Shaping a nanobody to a PilZ domain protein

The site on this target, a PilZ domain-containing protein from Methylobacteriaceae, mixes nonpolar side chains with charged ones across several strands and loops. A binder must cover the greasy parts without stranding charges or backbone groups that would otherwise hydrogen-bond to water.

Target sequence: MADWREAVSRGDRPARTPSPKRFRVMQQGRIVLGPEHLLPCIVRDLSPRGASLRLPRPTALPERFDLVIAGHELRTVAVQLRWQRADFAGVTFLPRD

Starting nanobody: QVQLQESGGGLVQPGGSLRLSCAASGLTFSNYVFGWFRQAPGKEREFVAMILAKGGSTDYADSVKGRFTISRDNGKNTVYLQMDSLKPEDTAVYYCAAVKNLYDSSPGGIGYASWGQGTQVTVSS

Predicted starting complex, target first:
Amino acid sequence: MADWREAVSRGDRPARTPSPKRFRVMQQGRIVLGPEHLLPCIVRDLSPRGASLRLPRPTALPERFDLVIAGHELRTVAVQLRWQRADFAGVTFLPRD
Amino acid sequence: QVQLQESGGGLVQPGGSLRLSCAASGLTFSNYVFGWFRQAPGKEREFVAMILAKGGSTDYADSVKGRFTISRDNGKNTVYLQMDSLKPEDTAVYYCAAVKNLYDSSPGGIGYASWGQGTQVTVSS
């Protein structure tokens, strides 16, 4: 039986396979709202396809934005907003072609 | 090809100050987010400060807020970290990192940082 956690990173599992569990990471992030505007956040949970974020306060987010993750590495990732409720938001990672 | 060179590290007593510099080349400087990170022996590298591309919004790790200031000089392609009120806990190799700002060009993808070689800061009596 294949390990479904490892197969999720490739995105090739059958529809009946459970979605991969998000891992709680509690890393610092920044949402880039414009060239002079960033919003600090906490990356709460992380999976190969997306993340959940905690904002310092309820703030309307655009449909797409860059997330800067600045823990022990410095990375930017383009994301799609999927849901937002109070000071929490869910995003998926956008591929770059 | 992006190249980053840190300088300005050294030995300083507690309560002292240093200014680190990061000279950048091989890039369009105004399109990059810059960060300072540090790594003490036996520890993981940790975030210190960052400055957004053009316009220059900044953010800091809680442990350095009010003591450290990141800035950039676009005319000299250089990023600075002014470190004041230094403590022994600030002892580390300090690294400059640069990652392309994706927001202004096109949404999508992952930006990975280029890193400098590091400069040692030692705070000791």

Every structure and binding outcome here is a computed prediction, and nothing is measured. Residues are numbered sequentially along each chain, not by an antibody scheme. All changes are in the binder. Each mutant is made from the parent, the best design so far, and replaces it only by ranking higher.

1. Q: What do S57N, A97I and L102I do? Binder S57 contacts target E36 and L38, A97 rests on target L74, and L102 meets target D66 and T76. A: The mutant ranks far lower, with no reliable pose. A larger residue at 97 may crowd target L74, but that change is not isolated.

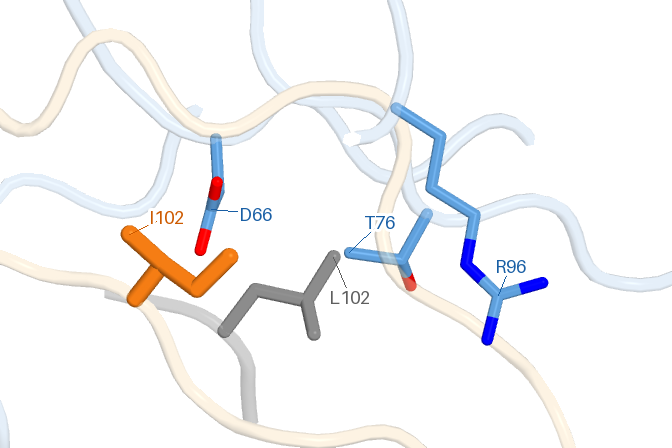
L102I near target D66, T76 and R96, with the old side chain gray, the new one orange and target residues blue. Dashes in these pictures mark polar contacts in a single prediction; the text counts only contacts that most of the models share.

2. Q: How do G35Q, V99I and Y103T fare? Binder G35 grazes target L74, V99 lies against target L74 and T76, and the Y103 backbone hydrogen-bonds to target D66. A: Predicted binding is far weaker, and the placement is uncertain. Added bulk around target L74 is a plausible cause.

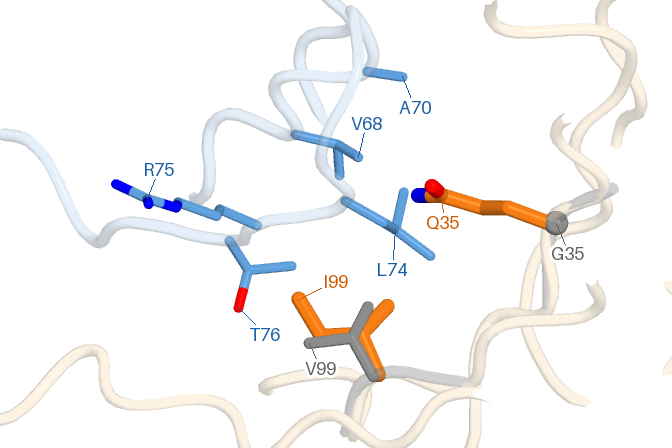
V99I and G35Q, overlaid on the parent's pose, near target L74, R75 and T76.

3. Q: What follows from M50I, D104M and G109V? Binder M50 touches target R30 and V68, D104 has no steady partner, and G109 pairs backbones with target A78 and L94. A: The rank is essentially unchanged, and the parent stays. I50 keeps target V68, M104 brushes target D66, and V109 loses the backbone bonds. Those bonds may be dispensable, or the effects may cancel.

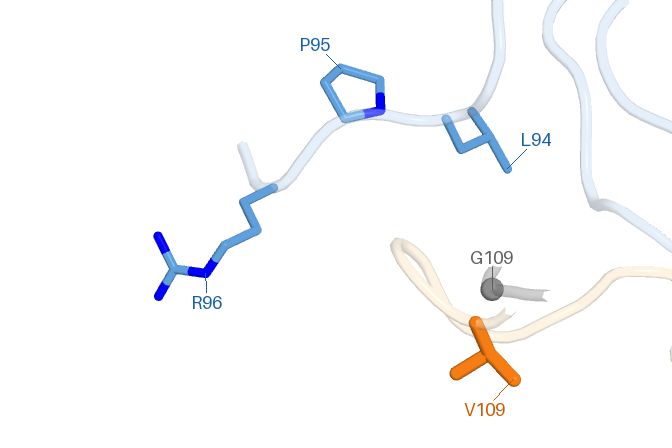
G109V beside target L94, P95 and R96.

4. Q: What does P107W do alone? This CDR3 proline only grazes target R96. A: The mutant outperforms the parent in silico and replaces it. W107 merely brushes target L94, while binder V99 gains contact with target R75. The tryptophan's own contacts do not explain the gain, which may be indirect.

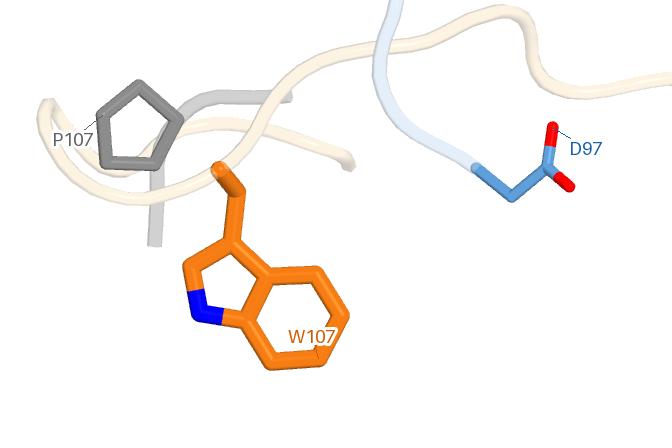
P107W with target D97.

5. Q: And G108P next door? The glycine lightly touches target A78, L94 and R96. A: It is predicted to bind worse. P108 grazes target R96 and binder I110 gains target F93, but binder L102 and Y103 lose their backbone bonds to target D66. Proline's rigidity probably reshapes CDR3.

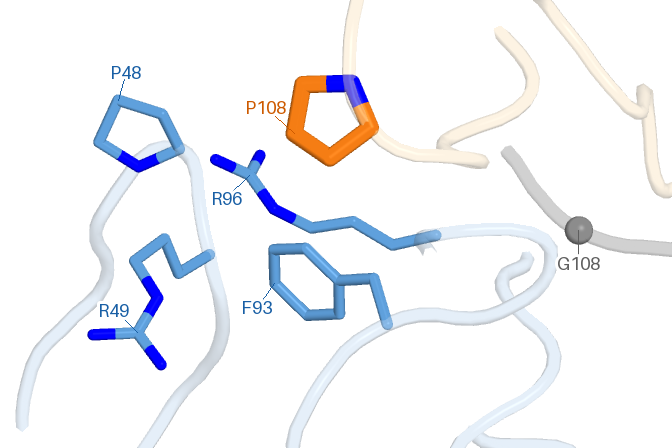
G108P near target F93 and R96, with the parent overlaid on the mutant's pose.

6. Q: What comes of S57R, Y103S and S106A? Binder S57 hydrogen-bonds to the backbone of target E36 and H37, Y103 bonds to target D66, and S106 skims target R96. A: The mutant ranks lower. R57 and S103 keep only glancing contacts, A106 has no steady one, and binder L102 loses its bond to target D66. Lost hydrogen bonding may account for the drop.

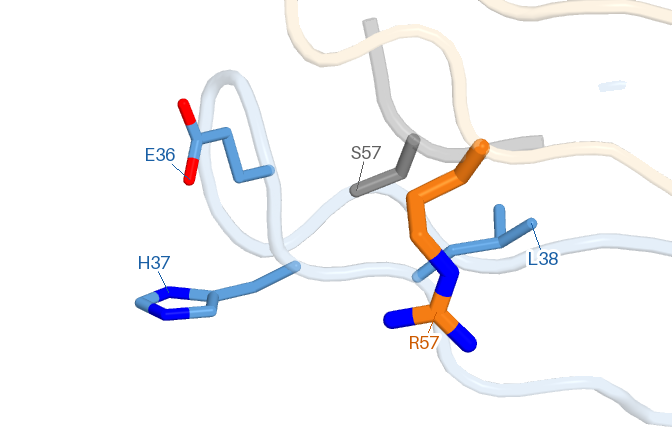
S57R beside target E36, H37 and L38.

7. Q: How about V99G, L102G and G108N? Binder V99 and L102 together cover the target strand from L74 to V77, while G108 skims target A78, L94 and R96. A: This mutant underperforms badly in silico and has no dependable pose. Removing those nonpolar side chains likely costs packing and loosens the loop.

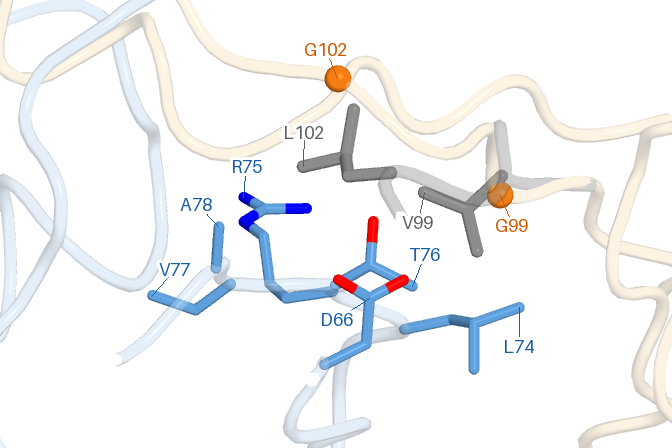
L102G and V99G, overlaid on the parent's pose, near target D66 and L74 through A78.

8. Q: What happens with L52N, Y103H and G108T? Binder L52 sits against target V32 and L38, Y103 bonds to target D66, and G108 lies near target A78. A: Predicted binding is much weaker. Yet N52 keeps target L38 and bonds to the target E36 backbone, H103 retains its bond, and T108 still makes light contact. These contacts do not explain so large a loss.

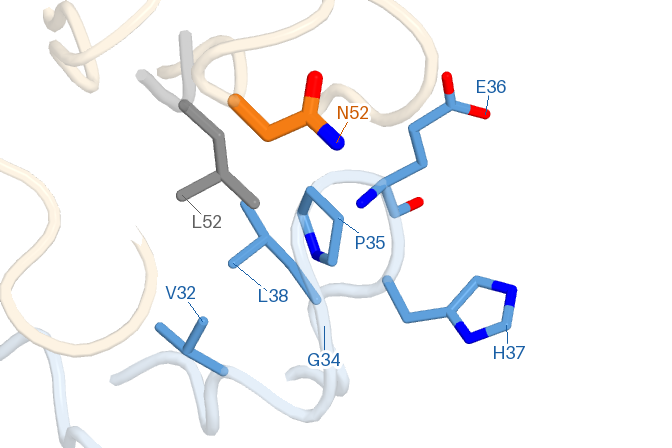
L52N among target V32, E36 and L38.

9. Q: Where do S57R, K100E and Y103A lead? Binder S57 bonds to target E36 and H37, and the K100 and Y103 backbones bond to target T76 and D66 respectively. A: The design ranks lower. E100 and A103 preserve those backbone bonds, while R57 lies against target E36 and L38 without serine's hydrogen bonds, a possible cause.

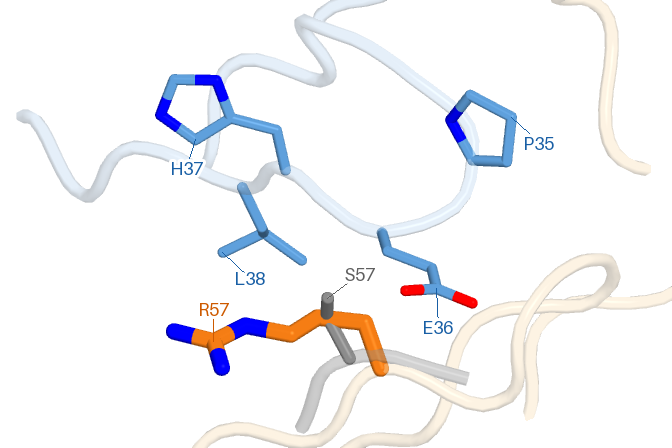
S57R with target P35, E36, H37 and L38.

10. Q: What do N101L, W107P and G111N bring? Binder N101 grazes target D66, W107 grazes target L94, and G111 pairs backbones with target T76. A: The mutant is predicted to bind better and becomes the parent. L101 settles against target V32, D66 and T76, the restored P107 pairs backbones with target D97, and N111 adds a side-chain hydrogen bond to target T76. Together these seem to outweigh losses such as binder F47's backbone bond to target G71.

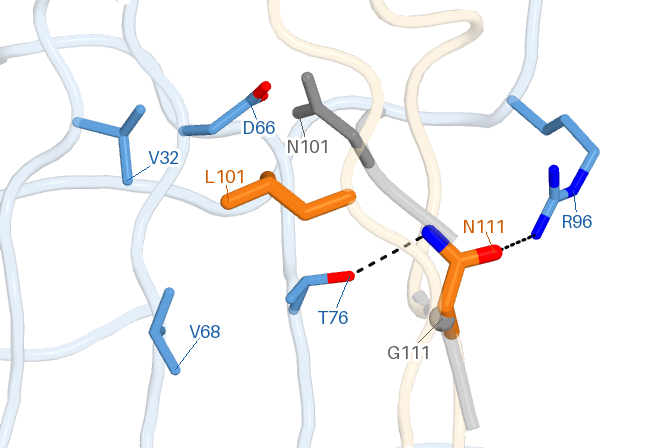
G111N and N101L with target V32, D66 and T76.

11. Q: How do L52I, T58E and V99W compare? Binder L52 touches target R30 and L38, the T58 backbone bonds to target R30, and V99 covers target L74 to T76. A: The mutant ranks far lower and cannot be placed confidently. Tryptophan may simply not fit valine's space.

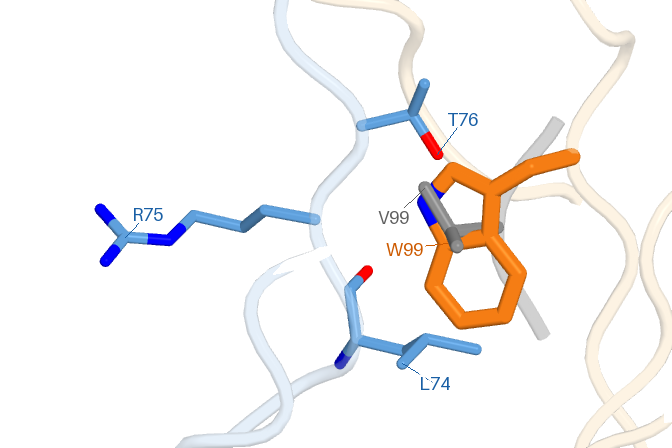
V99W at target L74, R75 and T76.

12. Q: What about D59S, V99Y and G109F? Binder D59 forms a salt bridge with target R30, V99 covers target L74 to T76, and G109 pairs backbones with target A78 and L94. A: Predicted binding is far weaker, with no trustworthy pose. Serine cannot keep the salt bridge, and either new ring could crowd the interface.

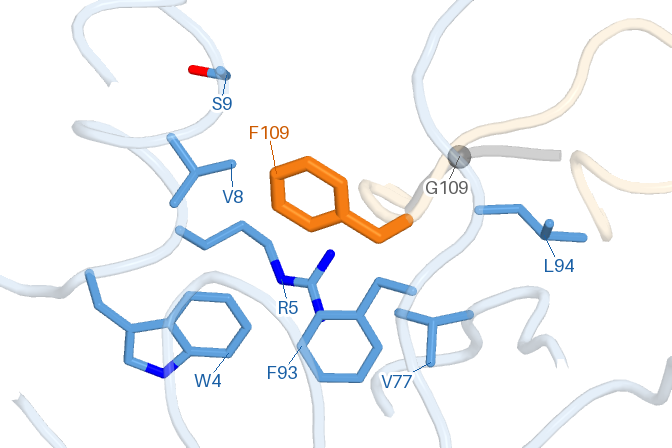
G109F near target V77, F93 and L94.

13. Q: What results from M50Q, L101A and G108A? Binder M50 contacts target V68 and A70, L101 contacts target V32, D66 and T76, and G108 skims the target's C-terminal tail. A: The design is predicted to bind far worse, and its pose is uncertain. A polar residue at 50 and a short one at 101 may leave nonpolar surface poorly covered.

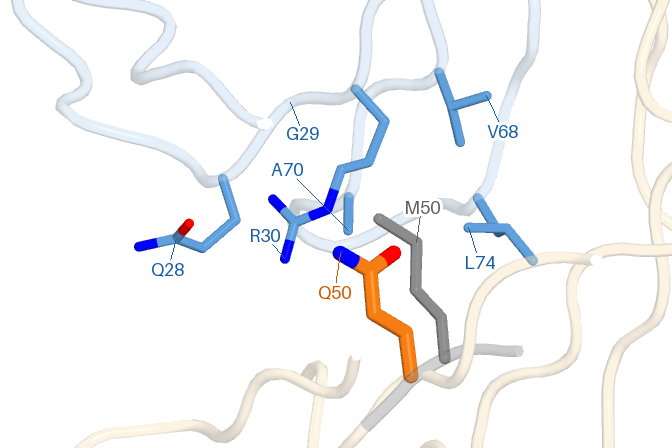
M50Q near target R30, V68 and A70.

14. Q: How do V99I, Y103D and G108E perform? Binder V99 meets target L74 to T76, Y103 now lies on target V32, G34 and P35, and G108 skims the target's tail. A: They greatly underperform in silico, giving no reliable complex. Crowding at 99 could contribute, as could new acids near target D66 and D97.

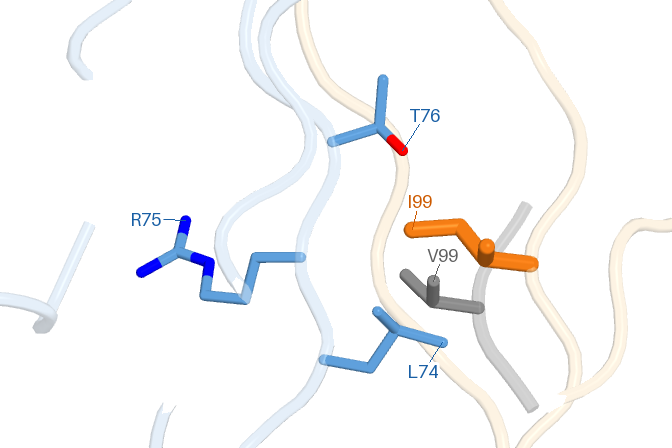
V99I at target L74, R75 and T76.

15. Q: What does V99Y do by itself? The valine rests on target L74, R75 and T76. A: The mutant ranks far lower, without a credible pose. Here one change suffices, suggesting a snug space that cannot take an aromatic ring.

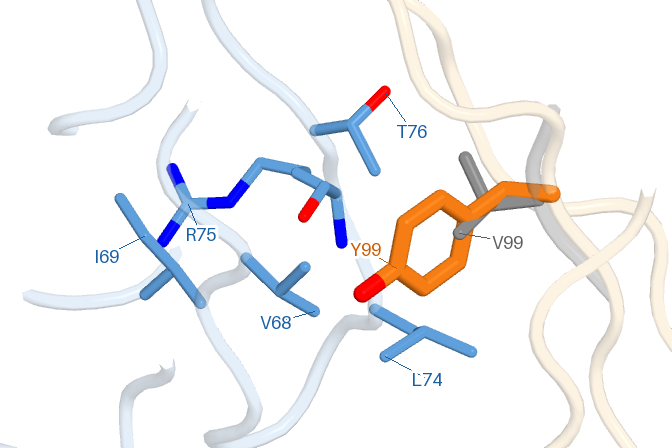
V99Y, overlaid on the parent's pose, near target V68, L74 and T76.

16. Q: What follows from K54L, D104Y and Y112R? Binder K54 touches target P35, D104 lacks a steady partner, and Y112 leans on target R75. A: Predicted binding is stronger, and this becomes the parent. L54 keeps target P35, while Y104 lies against target R64 and bonds through its backbone to target D66. R112 sits near the like-charged target R75, so it may be carried along by the other changes.

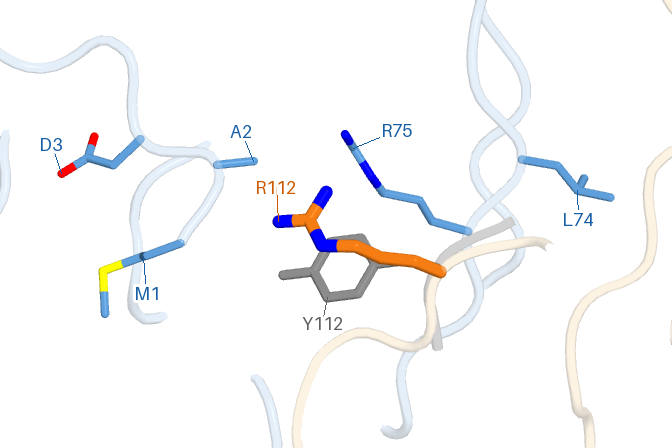
Y112R near target M1, D3 and R75.

17. Q: And L102M, G108R and A113V? Binder L102 now has no steady contact, while G108 and A113 pair backbones with target P95 and L74 respectively. A: The mutant is predicted to bind much worse. M102 gains a backbone bond to target D66, but R108 loses steady contact and V113 only brushes target E73 and L74. Larger side chains probably obstruct the close backbone approach.

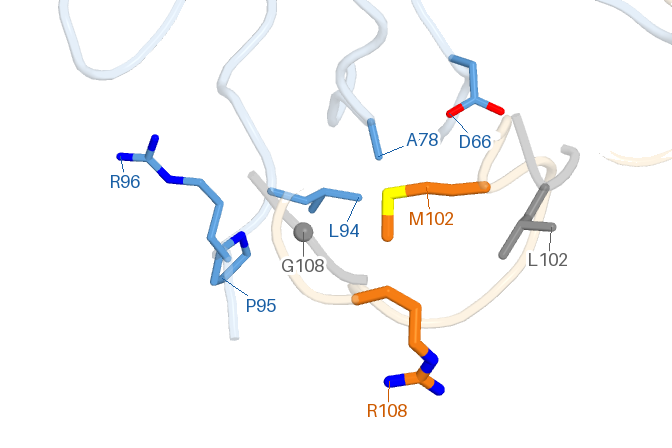
L102M and G108R with target D66, A78 and P95.

18. Q: What do F34I, G35Y and S57P do? Binder F34 and G35 graze target L74, and S57 hydrogen-bonds to the target E36 backbone. A: The design ranks far lower, with no settled placement. Proline lacks serine's hydroxyl, and tyrosine at 35 may crowd target L74.

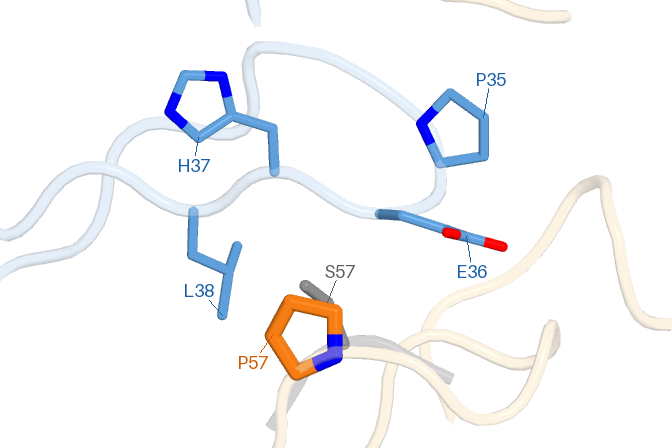
S57P beside target P35, E36, H37 and L38.

19. Q: How do L52I, I110V and R112W fare? Binder L52 contacts target P35 and L38, I110 contacts target R75, V77 and F93, and R112 lies near target R75. A: Predicted binding is far weaker. The binder adopts a different pose, in which I52 skims target V32, G34 and P35, and neither V110 nor W112 holds a contact. Side-chain shape may matter even in conservative swaps, though none is isolated.

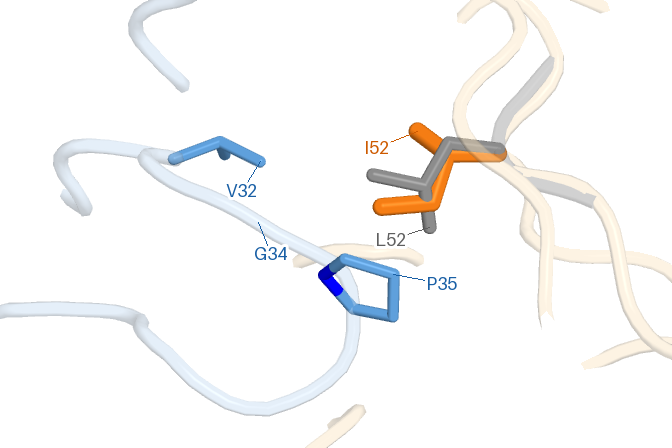
L52I near target V32, G34 and P35, with the parent overlaid on the mutant's pose.

The best design is mutant 16, which differs from the start by K54L, N101L, D104Y, G111N and Y112R. It ranks far higher than the start and has a confidently predicted interface.

Final sequence: QVQLQESGGGLVQPGGSLRLSCAASGLTFSNYVFGWFRQAPGKEREFVAMILALGGSTDYADSVKGRFTISRDNGKNTVYLQMDSLKPEDTAVYYCAAVKLLYYSSPGGINRASWGQGTQVTVSS

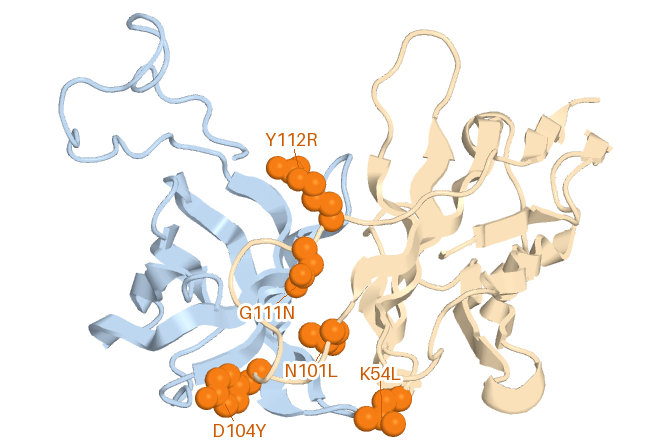
The whole final complex, with the target pale blue, the binder pale orange and side chains that differ from the start as orange spheres.

The predictions favor a binder that covers the target's nonpolar strand residues and hydrogen-bonds along their edge. Binder F37, A97, V99 and A113 surround target L74. Valine is favored at 99, where every mutant with a replacement ranks far lower, although only tyrosine is tested alone. Nonpolar M50, L52, L101 and Y103 cover the patch around target V32, P35, L38 and V68, while binder I110 reaches target V77 and F93.

Around this core, binder R45 and D59 form salt bridges with target E73 and R30, and a small hydroxyl side chain at 57 suits the target E36 backbone. Binder G108, G109, N111 and A113 pair backbones with target P95, L94, T76 and L74 respectively. Leucine at 101, tyrosine at 104 and asparagine at 111 add contacts, though each is favored only as part of a group.

The predictions argue against replacing binder V99 or G108. With less certainty, because the changes come in groups, they also disfavor bulk at 35, 97 and 113, trimming the nonpolar contacts, and giving up L52, S57, D59 or Y103.